A nanobody against a Flavobacterium RelE/ParE family toxin

The starting design is a nanobody whose three binding loops, CDR1 to CDR3, lie against a mostly helical face of its target, a type II toxin-antitoxin system RelE/ParE family toxin from an unclassified Flavobacterium. Every structure and binding effect described here is computed, not measured.

Target sequence: MKIKFSKIAQLEYEEIIYYLYDNFGKEKATKFSDLLKQNLKQVKQFPESFSFFQNTDKRKFMVNPYITVIYYVNKDLECVEILNFWFNRSNPEVLLQHL

Starting nanobody: QVQLVESGGGLVQAGGSLRLSCAASGRTSSLHAMGWFRQAQGKEREFVATITFIFDSTYYTNSVKGRFTISRDDATNTVYLQMNSLKPEDTAIYYCAARDISNRRSPRDEGGYDYWGQGTQVTVSS

Predicted structure:
Amino acid sequence: MKIKFSKIAQLEYEEIIYYLYDNFGKEKATKFSDLLKQNLKQVKQFPESFSFFQNTDKRKFMVNPYITVIYYVNKDLECVEILNFWFNRSNPEVLLQHL
Amino acid sequence: QVQLVESGGGLVQAGGSLRLSCAASGRTSSLHAMGWFRQAQGKEREFVATITFIFDSTYYTNSVKGRFTISRDDATNTVYLQMNSLKPEDTAIYYCAARDISNRRSPRDEGGYDYWGQGTQVTVSS
Repeated sequence: MKIKFSKIAQLEYEEIIYYLYDNFGKEKATKFSDLLKQNLKQVKQFPESFSFFQNTDKRKFMVNPYITVIYYVNKDLECVEILNFWFNRSNPEVLLQHL
Repeated sequence: QVQLVESGGGLVQAGGSLRLSCAASGRTSSLHAMGWFRQAQGKEREFVATITFIFDSTYYTNSVKGRFTISRDDATNTVYLQMNSLKPEDTAIYYCAARDISNRRSPRDEGGYDYWGQGTQVTVSS
């Protein structure tokens, strides 16, 4: 399947990278990017291998203990849609209002 | 350190095609994008195309849209520029550039790239 990032997810990814770089340095930012790449390879090959996010038709995986990725498997378009990056301790009700 | 090696340049007739390659080696794990710039004799270097690594998003300067296609091979850290329907005004030295994870400047500007190749000449004759 192809992977596509929403505009919002692209902005959230960049914000996470800059935050990691500024607070923890280049090595930490690079590690996050590498972990995400590994997760994306698994999702591309096995799109339904990760659990559902709350009681939605969206799925999730954790890149690290602090960051979760929300995605949707669009079988009609044969595409995995990366929707959001989400901080694990944030209130999920706010994110759900936007899904 | 990141090293970029371009190949595929040459002489071609107008309307013809060329495919440029750029292989990245060294400490490539922090690269987030690679792209192509070109410099015609007597002119400033200008943006041509870029591809982002996480999103696989592509961007092109207007004069090449529909004629040029940028792509990458993730396994080999190689980026390609397929140039079709070439025109004499496409004649330039084409430079590969790579963007580090720490760079926050625009990927359409030279300042958005941290590593540069030596360039490969493309000459399009009438």

Residues are numbered sequentially along each chain, not by an antibody scheme. In CDR1, His32 hydrogen-bonds to target Tyr13. In CDR2, Ile54 and Phe55 gather around target Phe5 and Tyr13. CDR3 sets Ile101 against target Ile17, Lys26 and Ala29, while Asp100 and Arg104 form salt bridges to target Lys26 and Asp22, respectively. All mutations are in the nanobody, and each mutant is built from and compared with the best design so far, called the template.

The first mutant combines p.Ile54Phe and p.Ile101Phe. Ile54 rests on target Phe5, Tyr13 and Lys37, and Ile101 on target Ile17, Lys26 and Ala29. The pair is predicted to be severely damaging. No reliable bound arrangement emerges; the rings may be too bulky for sites that hold isoleucine, but their effects cannot be separated.

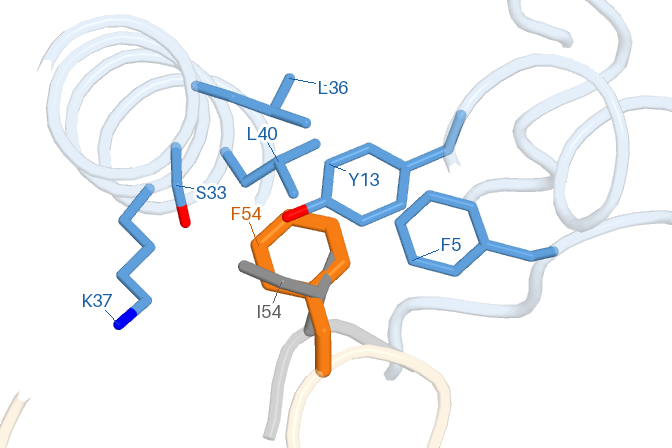
The p.Ile54Phe site near target Phe5, Tyr13 and Lys37, with the old side chain gray, the new one orange and target residues blue. In every panel, a dashed line is a polar contact in that particular model; the description keeps to bonds found in a majority of the models.

Next come p.Ser30Ala and p.Arg104Ser. Ser30 only grazes target Lys26 and Thr30, whereas Arg104 lies against target Tyr18 and pairs with Asp22. This mutant is a far poorer predicted binder and cannot be placed on the target with confidence. Losing arginine's charge and reach is the likelier cause.

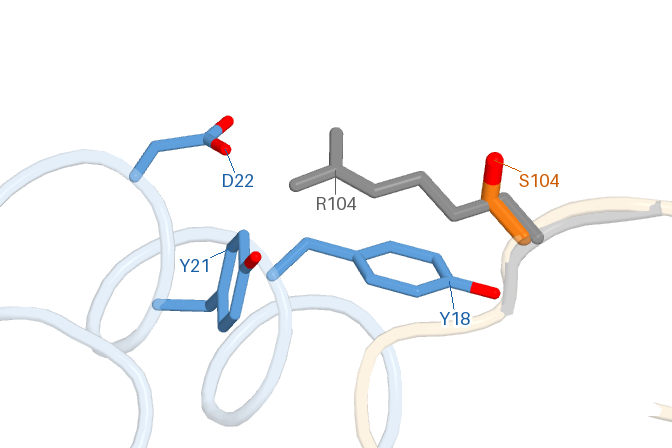
The p.Arg104Ser site with target Tyr18, Tyr21 and Asp22.

Another mutant carries p.His32Gln, p.Phe53Leu and p.Asp56Gly. His32 hydrogen-bonds to target Tyr13 and leans on it and Ile17; the other two have no persistent contact. The combination is predicted to boost binding and becomes the template. Gln32 hydrogen-bonds to target Tyr13 and Ser33, although Ile54 leaves target Phe5. An amide that donates and accepts hydrogen bonds plausibly suits these hydroxyls, but Leu53 and Gly56, still off the target, may contribute through loop shape.

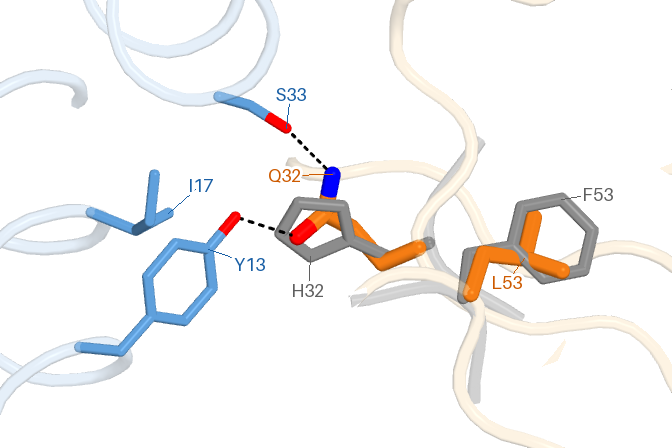
The p.His32Gln and p.Phe53Leu sites with target Tyr13, Ile17 and Ser33.

The mutation p.Ile101Glu replaces the side chain seated among target Ile17, Lys26 and Ala29. It is computed to be highly unfavorable, and no dependable complex results. Despite the nearby lysine, a carboxylate probably pays too much for shedding water in this largely nonpolar site.

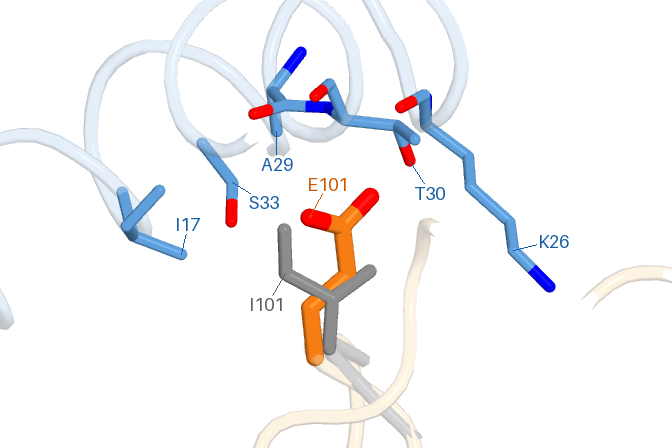
The p.Ile101Glu mutant laid onto the template's pose, with target Ile17, Lys26 and Ala29.

With p.Phe55Tyr, a hydroxyl is added to the ring that contacts target Phe5, Gln10 and Tyr13. This is predicted to diminish binding. Tyr55 keeps target Phe5 and Gln10 but loses Tyr13, and the hydrogen bonds of binder Gln32 disappear. Making room for the hydroxyl may displace the ring and its surroundings.

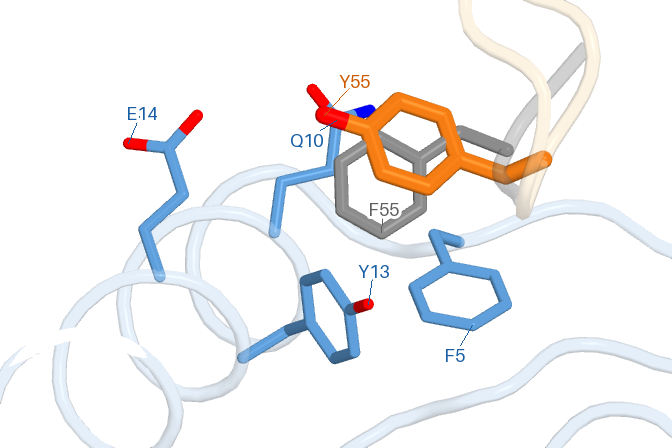
The p.Phe55Tyr site with target Phe5, Gln10, Tyr13 and Glu14.

Now p.Ile101Phe appears alone, changing the contact with target Ile17, Lys26 and Ala29. The result is a much poorer predicted binder. The ring trades target Lys26 for Thr30, and binder Gln32 loses its hydrogen bonds, although Ile54 regains target Phe5. Hydrophobicity seems insufficient here: an oversized side chain probably shifts how the whole nanobody sits.

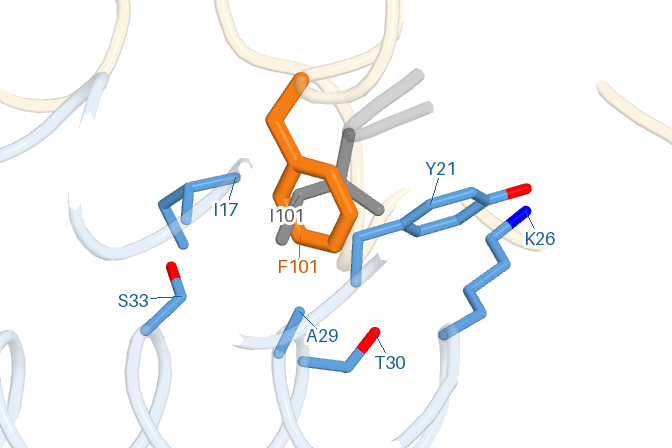
The p.Ile101Phe site with target Ile17, Lys26, Ala29 and Thr30.

Two serines change in p.Ser57Thr and p.Ser102Gly. Ser57 brushes target Gln10, and Ser102 rests against target Tyr21. Together the mutations are predicted to be advantageous, and both enter the template. Thr57 hydrogen-bonds to target Gln10, while Gly102 just skims target Ile17, Tyr18 and Tyr21. In CDR1, Ser29 gains a backbone hydrogen bond to target Lys37, and Ser30 settles on target Thr30. Removing a side chain may let the loops seat better, though neither mutation is tested alone.

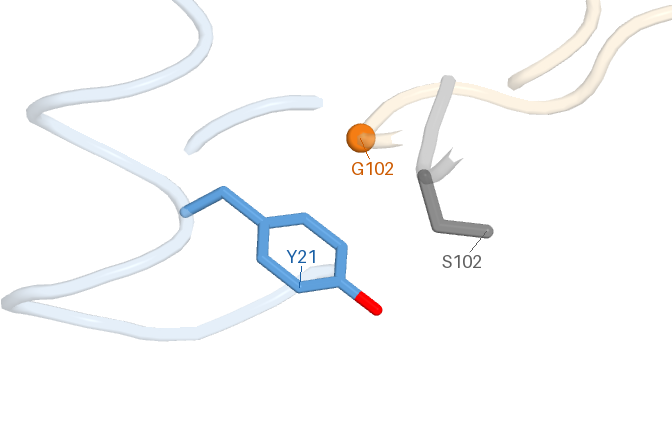
The p.Ser102Gly site with target Tyr21.

The mutation p.Thr52Asn alters a CDR2 residue with no lasting target contact. The mutant is a better predicted binder and takes over as the template. Asn52 does not engage the target either, and the bond from Thr57 to target Gln10 is lost, so the contacts do not explain the gain.

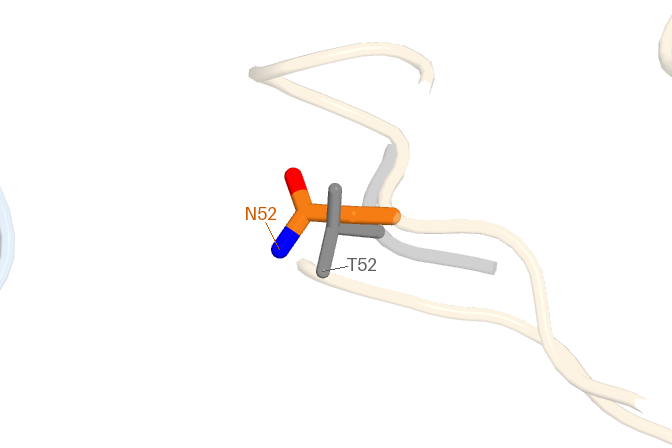
The p.Thr52Asn site, with no target residue near enough to draw.

The next mutant introduces acids through p.Gln32Glu and p.Gly56Asp. Gln32 hydrogen-bonds to target Tyr13 and Ser33; Gly56 has no regular partner. The pair is predicted to be tolerated, with little change, and the template stays. Glu32 bonds to and lies against target Tyr13 but gives up Ser33, Asp56 remains free, and Ile54 loses target Lys37. The bond to target Ser33 thus appears dispensable in this setting.

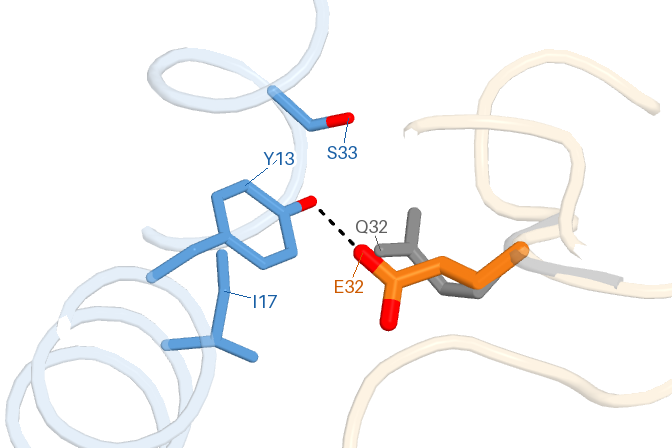
The p.Gln32Glu site with target Tyr13, Ile17 and Ser33.

In CDR3, p.Ile101Phe, p.Gly102Ala and p.Ser106Asn arrive together. Ile101 sits on target Ile17, Lys26 and Ala29, Gly102 skims the surface, and Ser106 has no stable contact. The set is computed to be strongly unfavorable. Phe101 exchanges target Lys26 for Thr30 and Ser33, Ala102 meets target Tyr21, and Asn106 stays unengaged. Binder Ser30 loses its packing and Gln32 its hydrogen bonds. Given its effect alone, Phe101 could account for much of this.

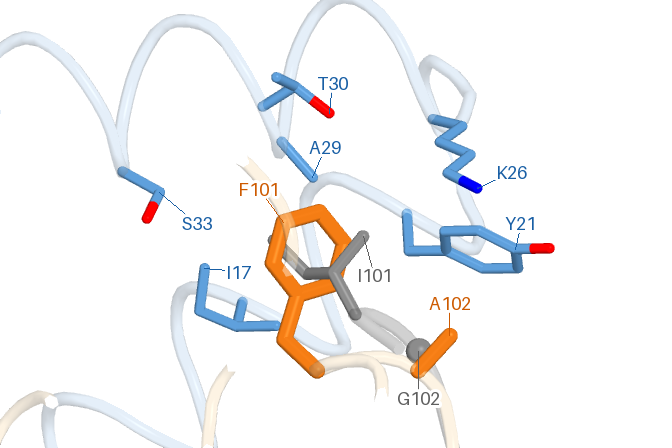
The p.Ile101Phe and p.Gly102Ala sites with target Ile17, Tyr21, Ala29 and Thr30.

A further mutant joins p.Leu31Phe, p.Ile101Val and p.Arg104Leu. Leu31 lightly touches target Lys37, Ile101 fills its usual site, and Arg104 engages target Tyr18 and Asp22. Predicted binding diminishes. Phe31 remains peripheral, Val101 no longer reaches target Ala29, and Leu104 keeps target Tyr18 without the salt bridge. Either CDR3 loss could be responsible.

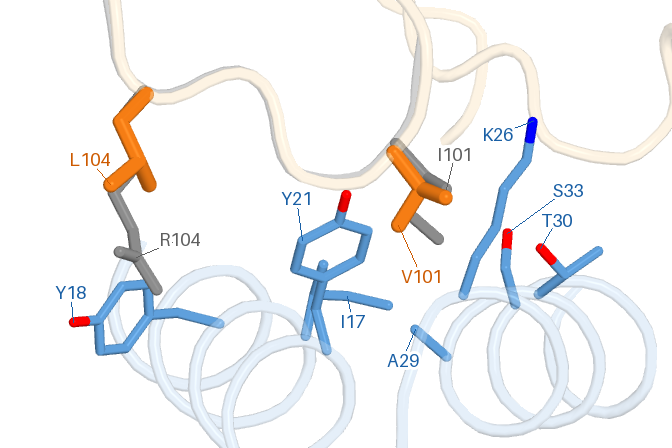
The p.Ile101Val and p.Arg104Leu sites with target Ile17, Tyr18, Lys26 and Ala29.

The mutation p.Gly102Thr adds a side chain where glycine makes glancing contact with target Ile17, Tyr18 and Tyr21. It is predicted to be damaging. Thr102 presses on target Tyr21 and Lys26, but binder Ser29 and Gln32 lose their hydrogen bonds. Added bulk here may act as a wedge, gaining local contact at the expense of CDR1.

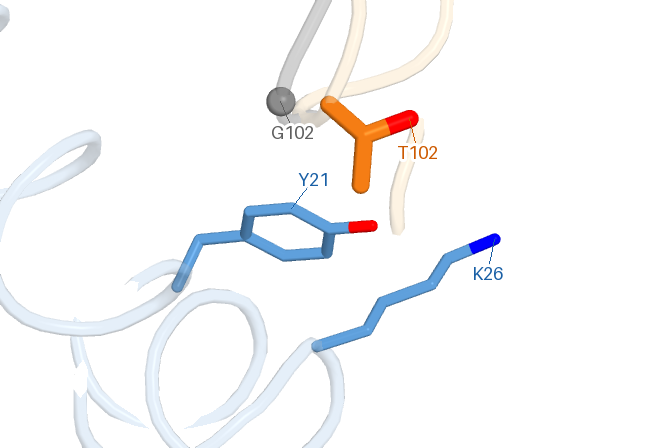
The p.Gly102Thr site with target Tyr21 and Lys26.

Three polar residues change in p.Arg27Lys, p.Asp100Tyr and p.Asn103Ile. In the template, Arg27 forms a salt bridge with target Glu27 and Asp100 with target Lys26, while Asn103 has a backbone hydrogen bond to target Tyr18. This mutant is a far poorer predicted binder. Lys27 disengages, Tyr100 lies on target Lys26 without pairing its charge, and Ile103 scarcely reaches target Tyr18. Binder Gln32 also loses its bonds, and Ile101 slips off target Lys26. The missing acid is a plausible cause, though not an isolated one.

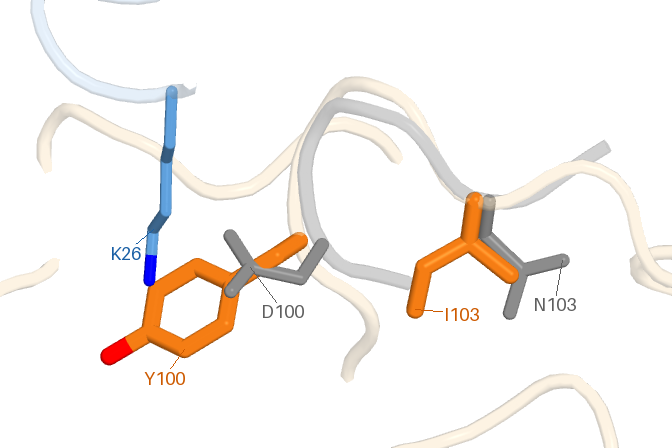
The p.Asp100Tyr and p.Asn103Ile sites with target Lys26.

Next, p.Phe55Ile accompanies p.Ile101Phe and p.Gly102Val. Phe55 covers target Phe5, Gln10 and Tyr13, while Ile101 and Gly102 face the region around target Ile17. The trio is predicted to diminish binding sharply. Ile55 retains the same partners, Phe101 again leaves target Lys26 for Thr30 and Ser33, and Val102 meets target Tyr21. CDR2 gains contact with target Ser33 and Gln10, but CDR1 loses its links to target Lys37, Thr30 and Ser33, suggesting that a crowded CDR3 tilts the nanobody.

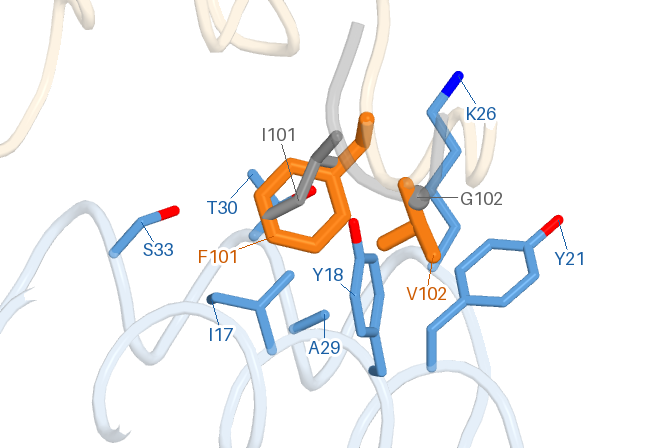
The p.Ile101Phe and p.Gly102Val sites with target Ile17, Tyr21, Thr30 and Ser33.

The mutations p.Leu31Ser, p.Phe55Pro and p.Gly102Tyr span all three loops. Leu31 and Gly102 touch the target only faintly, whereas Phe55 lies against target Phe5, Gln10 and Tyr13. The computed effect is highly unfavorable, leaving no trustworthy pose. Proline removes the aromatic surface and constrains the backbone, and tyrosine may overcrowd position 102; either could contribute.

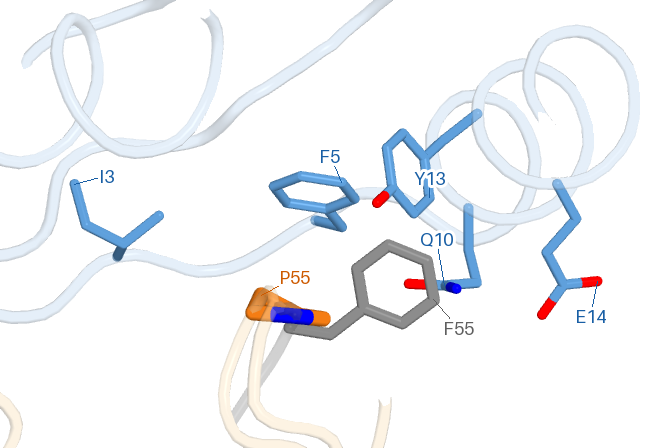
The p.Phe55Pro site with target Phe5, Gln10 and Tyr13.

With p.Asn103Trp, an indole goes onto the residue that makes a backbone hydrogen bond to target Tyr18. The mutant is a poorer predicted binder. Trp103 only brushes that tyrosine and the bond is gone, perhaps because asparagine supports the loop conformation that allows it.

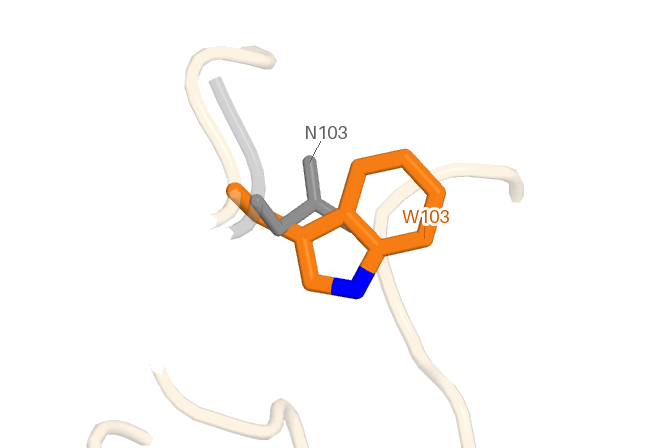
The p.Asn103Trp site, with no target residue close enough to show.

Another pair is p.Gly102Ser and p.Arg104Ile. Gly102 sits lightly by target Tyr21, and Arg104 holds target Tyr18 and Asp22. The change is predicted to be very damaging. Ser102 contacts target Tyr21 and Leu31 gains a backbone hydrogen bond to target Lys37, but Ile104 keeps neither of arginine's partners. Every mutant lacking Arg104 fares worse, which suggests that it matters, although each carries other mutations.

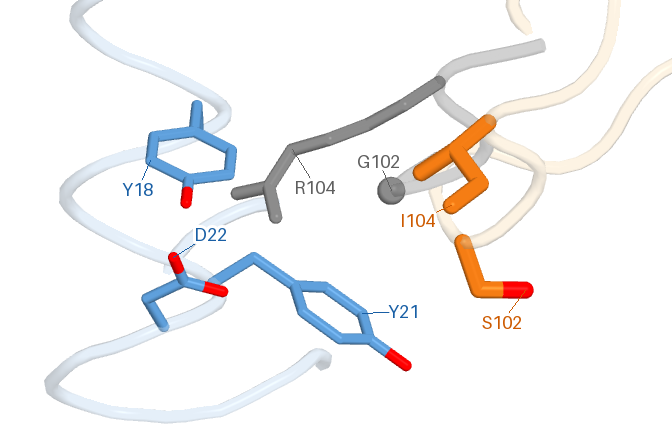
The p.Arg104Ile and p.Gly102Ser sites with target Tyr18, Tyr21 and Asp22.

The mutation p.Arg27His replaces the arginine paired with target Glu27. It is predicted to be tolerated, essentially neutral, and is not carried forward. His27 makes no sustained contact, so this salt bridge seems to add little, as is common when water competes for a charge pair.

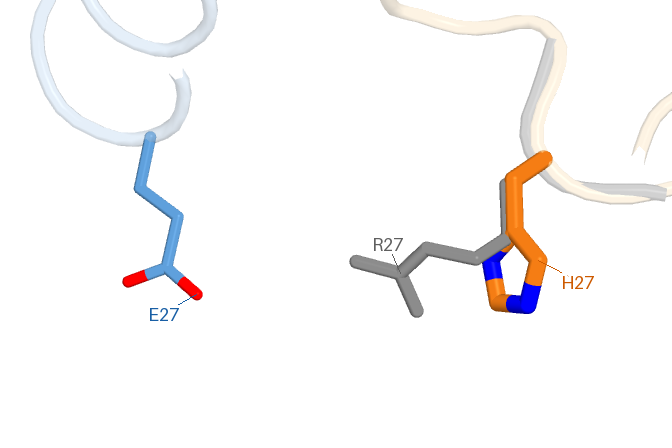
The p.Arg27His site with target Glu27.

In p.Ile101Thr, a smaller, polar side chain replaces the one lying on target Ile17, Lys26 and Ala29. This is computed to be unfavorable. Thr101 retains target Lys26 and Ala29 but loses Ile17, probably because it keeps isoleucine's branching with too little nonpolar surface.

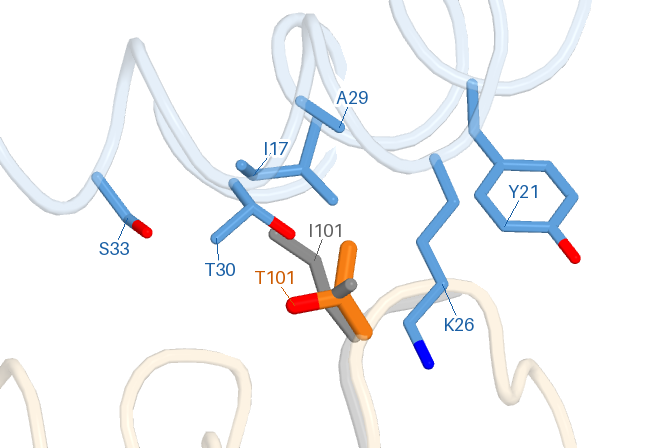
The p.Ile101Thr site with target Ile17, Lys26 and Ala29.

The best design overall carries p.His32Gln, p.Thr52Asn, p.Phe53Leu, p.Asp56Gly, p.Ser57Thr and p.Ser102Gly. It is a far better predicted binder than the starting design, and its interface is modelled with confidence.

Final nanobody: QVQLVESGGGLVQAGGSLRLSCAASGRTSSLQAMGWFRQAQGKEREFVATINLIFGTTYYTNSVKGRFTISRDDATNTVYLQMNSLKPEDTAIYYCAARDIGNRRSPRDEGGYDYWGQGTQVTVSS

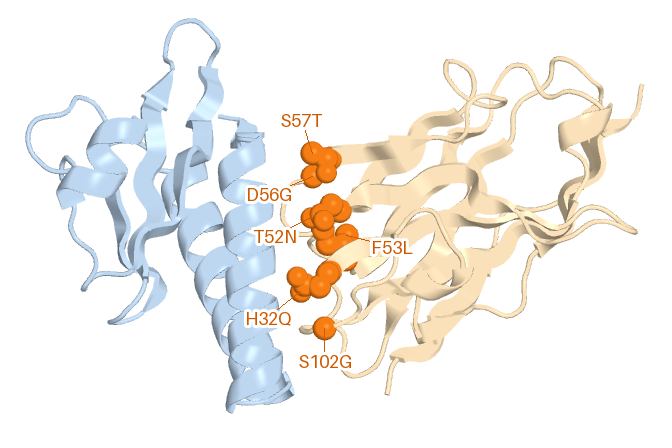
The whole final complex, with the target pale blue, the binder pale orange and side chains that differ from the start as orange spheres.

Against this target, the predictions favor closely fitted nonpolar contacts bordered by polar ones. Binder position 101 is best served by isoleucine, which spans target Ile17, Lys26 and Ala29; phenylalanine, glutamate and threonine each lower predicted binding alone. Position 55 prefers phenylalanine to tyrosine against target Phe5, Gln10 and Tyr13, with Ile54 alongside on target Tyr13 and Lys37. Glycine is favored at 102, where extra bulk may hold the loops off the surface.

Around these, the models favor a hydrogen-bonding residue at binder position 32 for target Tyr13, either glutamine or apparently glutamate, and Asn103 with its backbone bond to target Tyr18. They also support keeping Asp100 opposite target Lys26 and Arg104 opposite target Asp22, although that evidence comes from combined mutations, whereas the Arg27 salt bridge looks optional. Asn52 is favored for reasons the contacts do not reveal. The changes to avoid are rings or polar groups at 101, enlargement at 102 or 103, and loss of the CDR3 charges.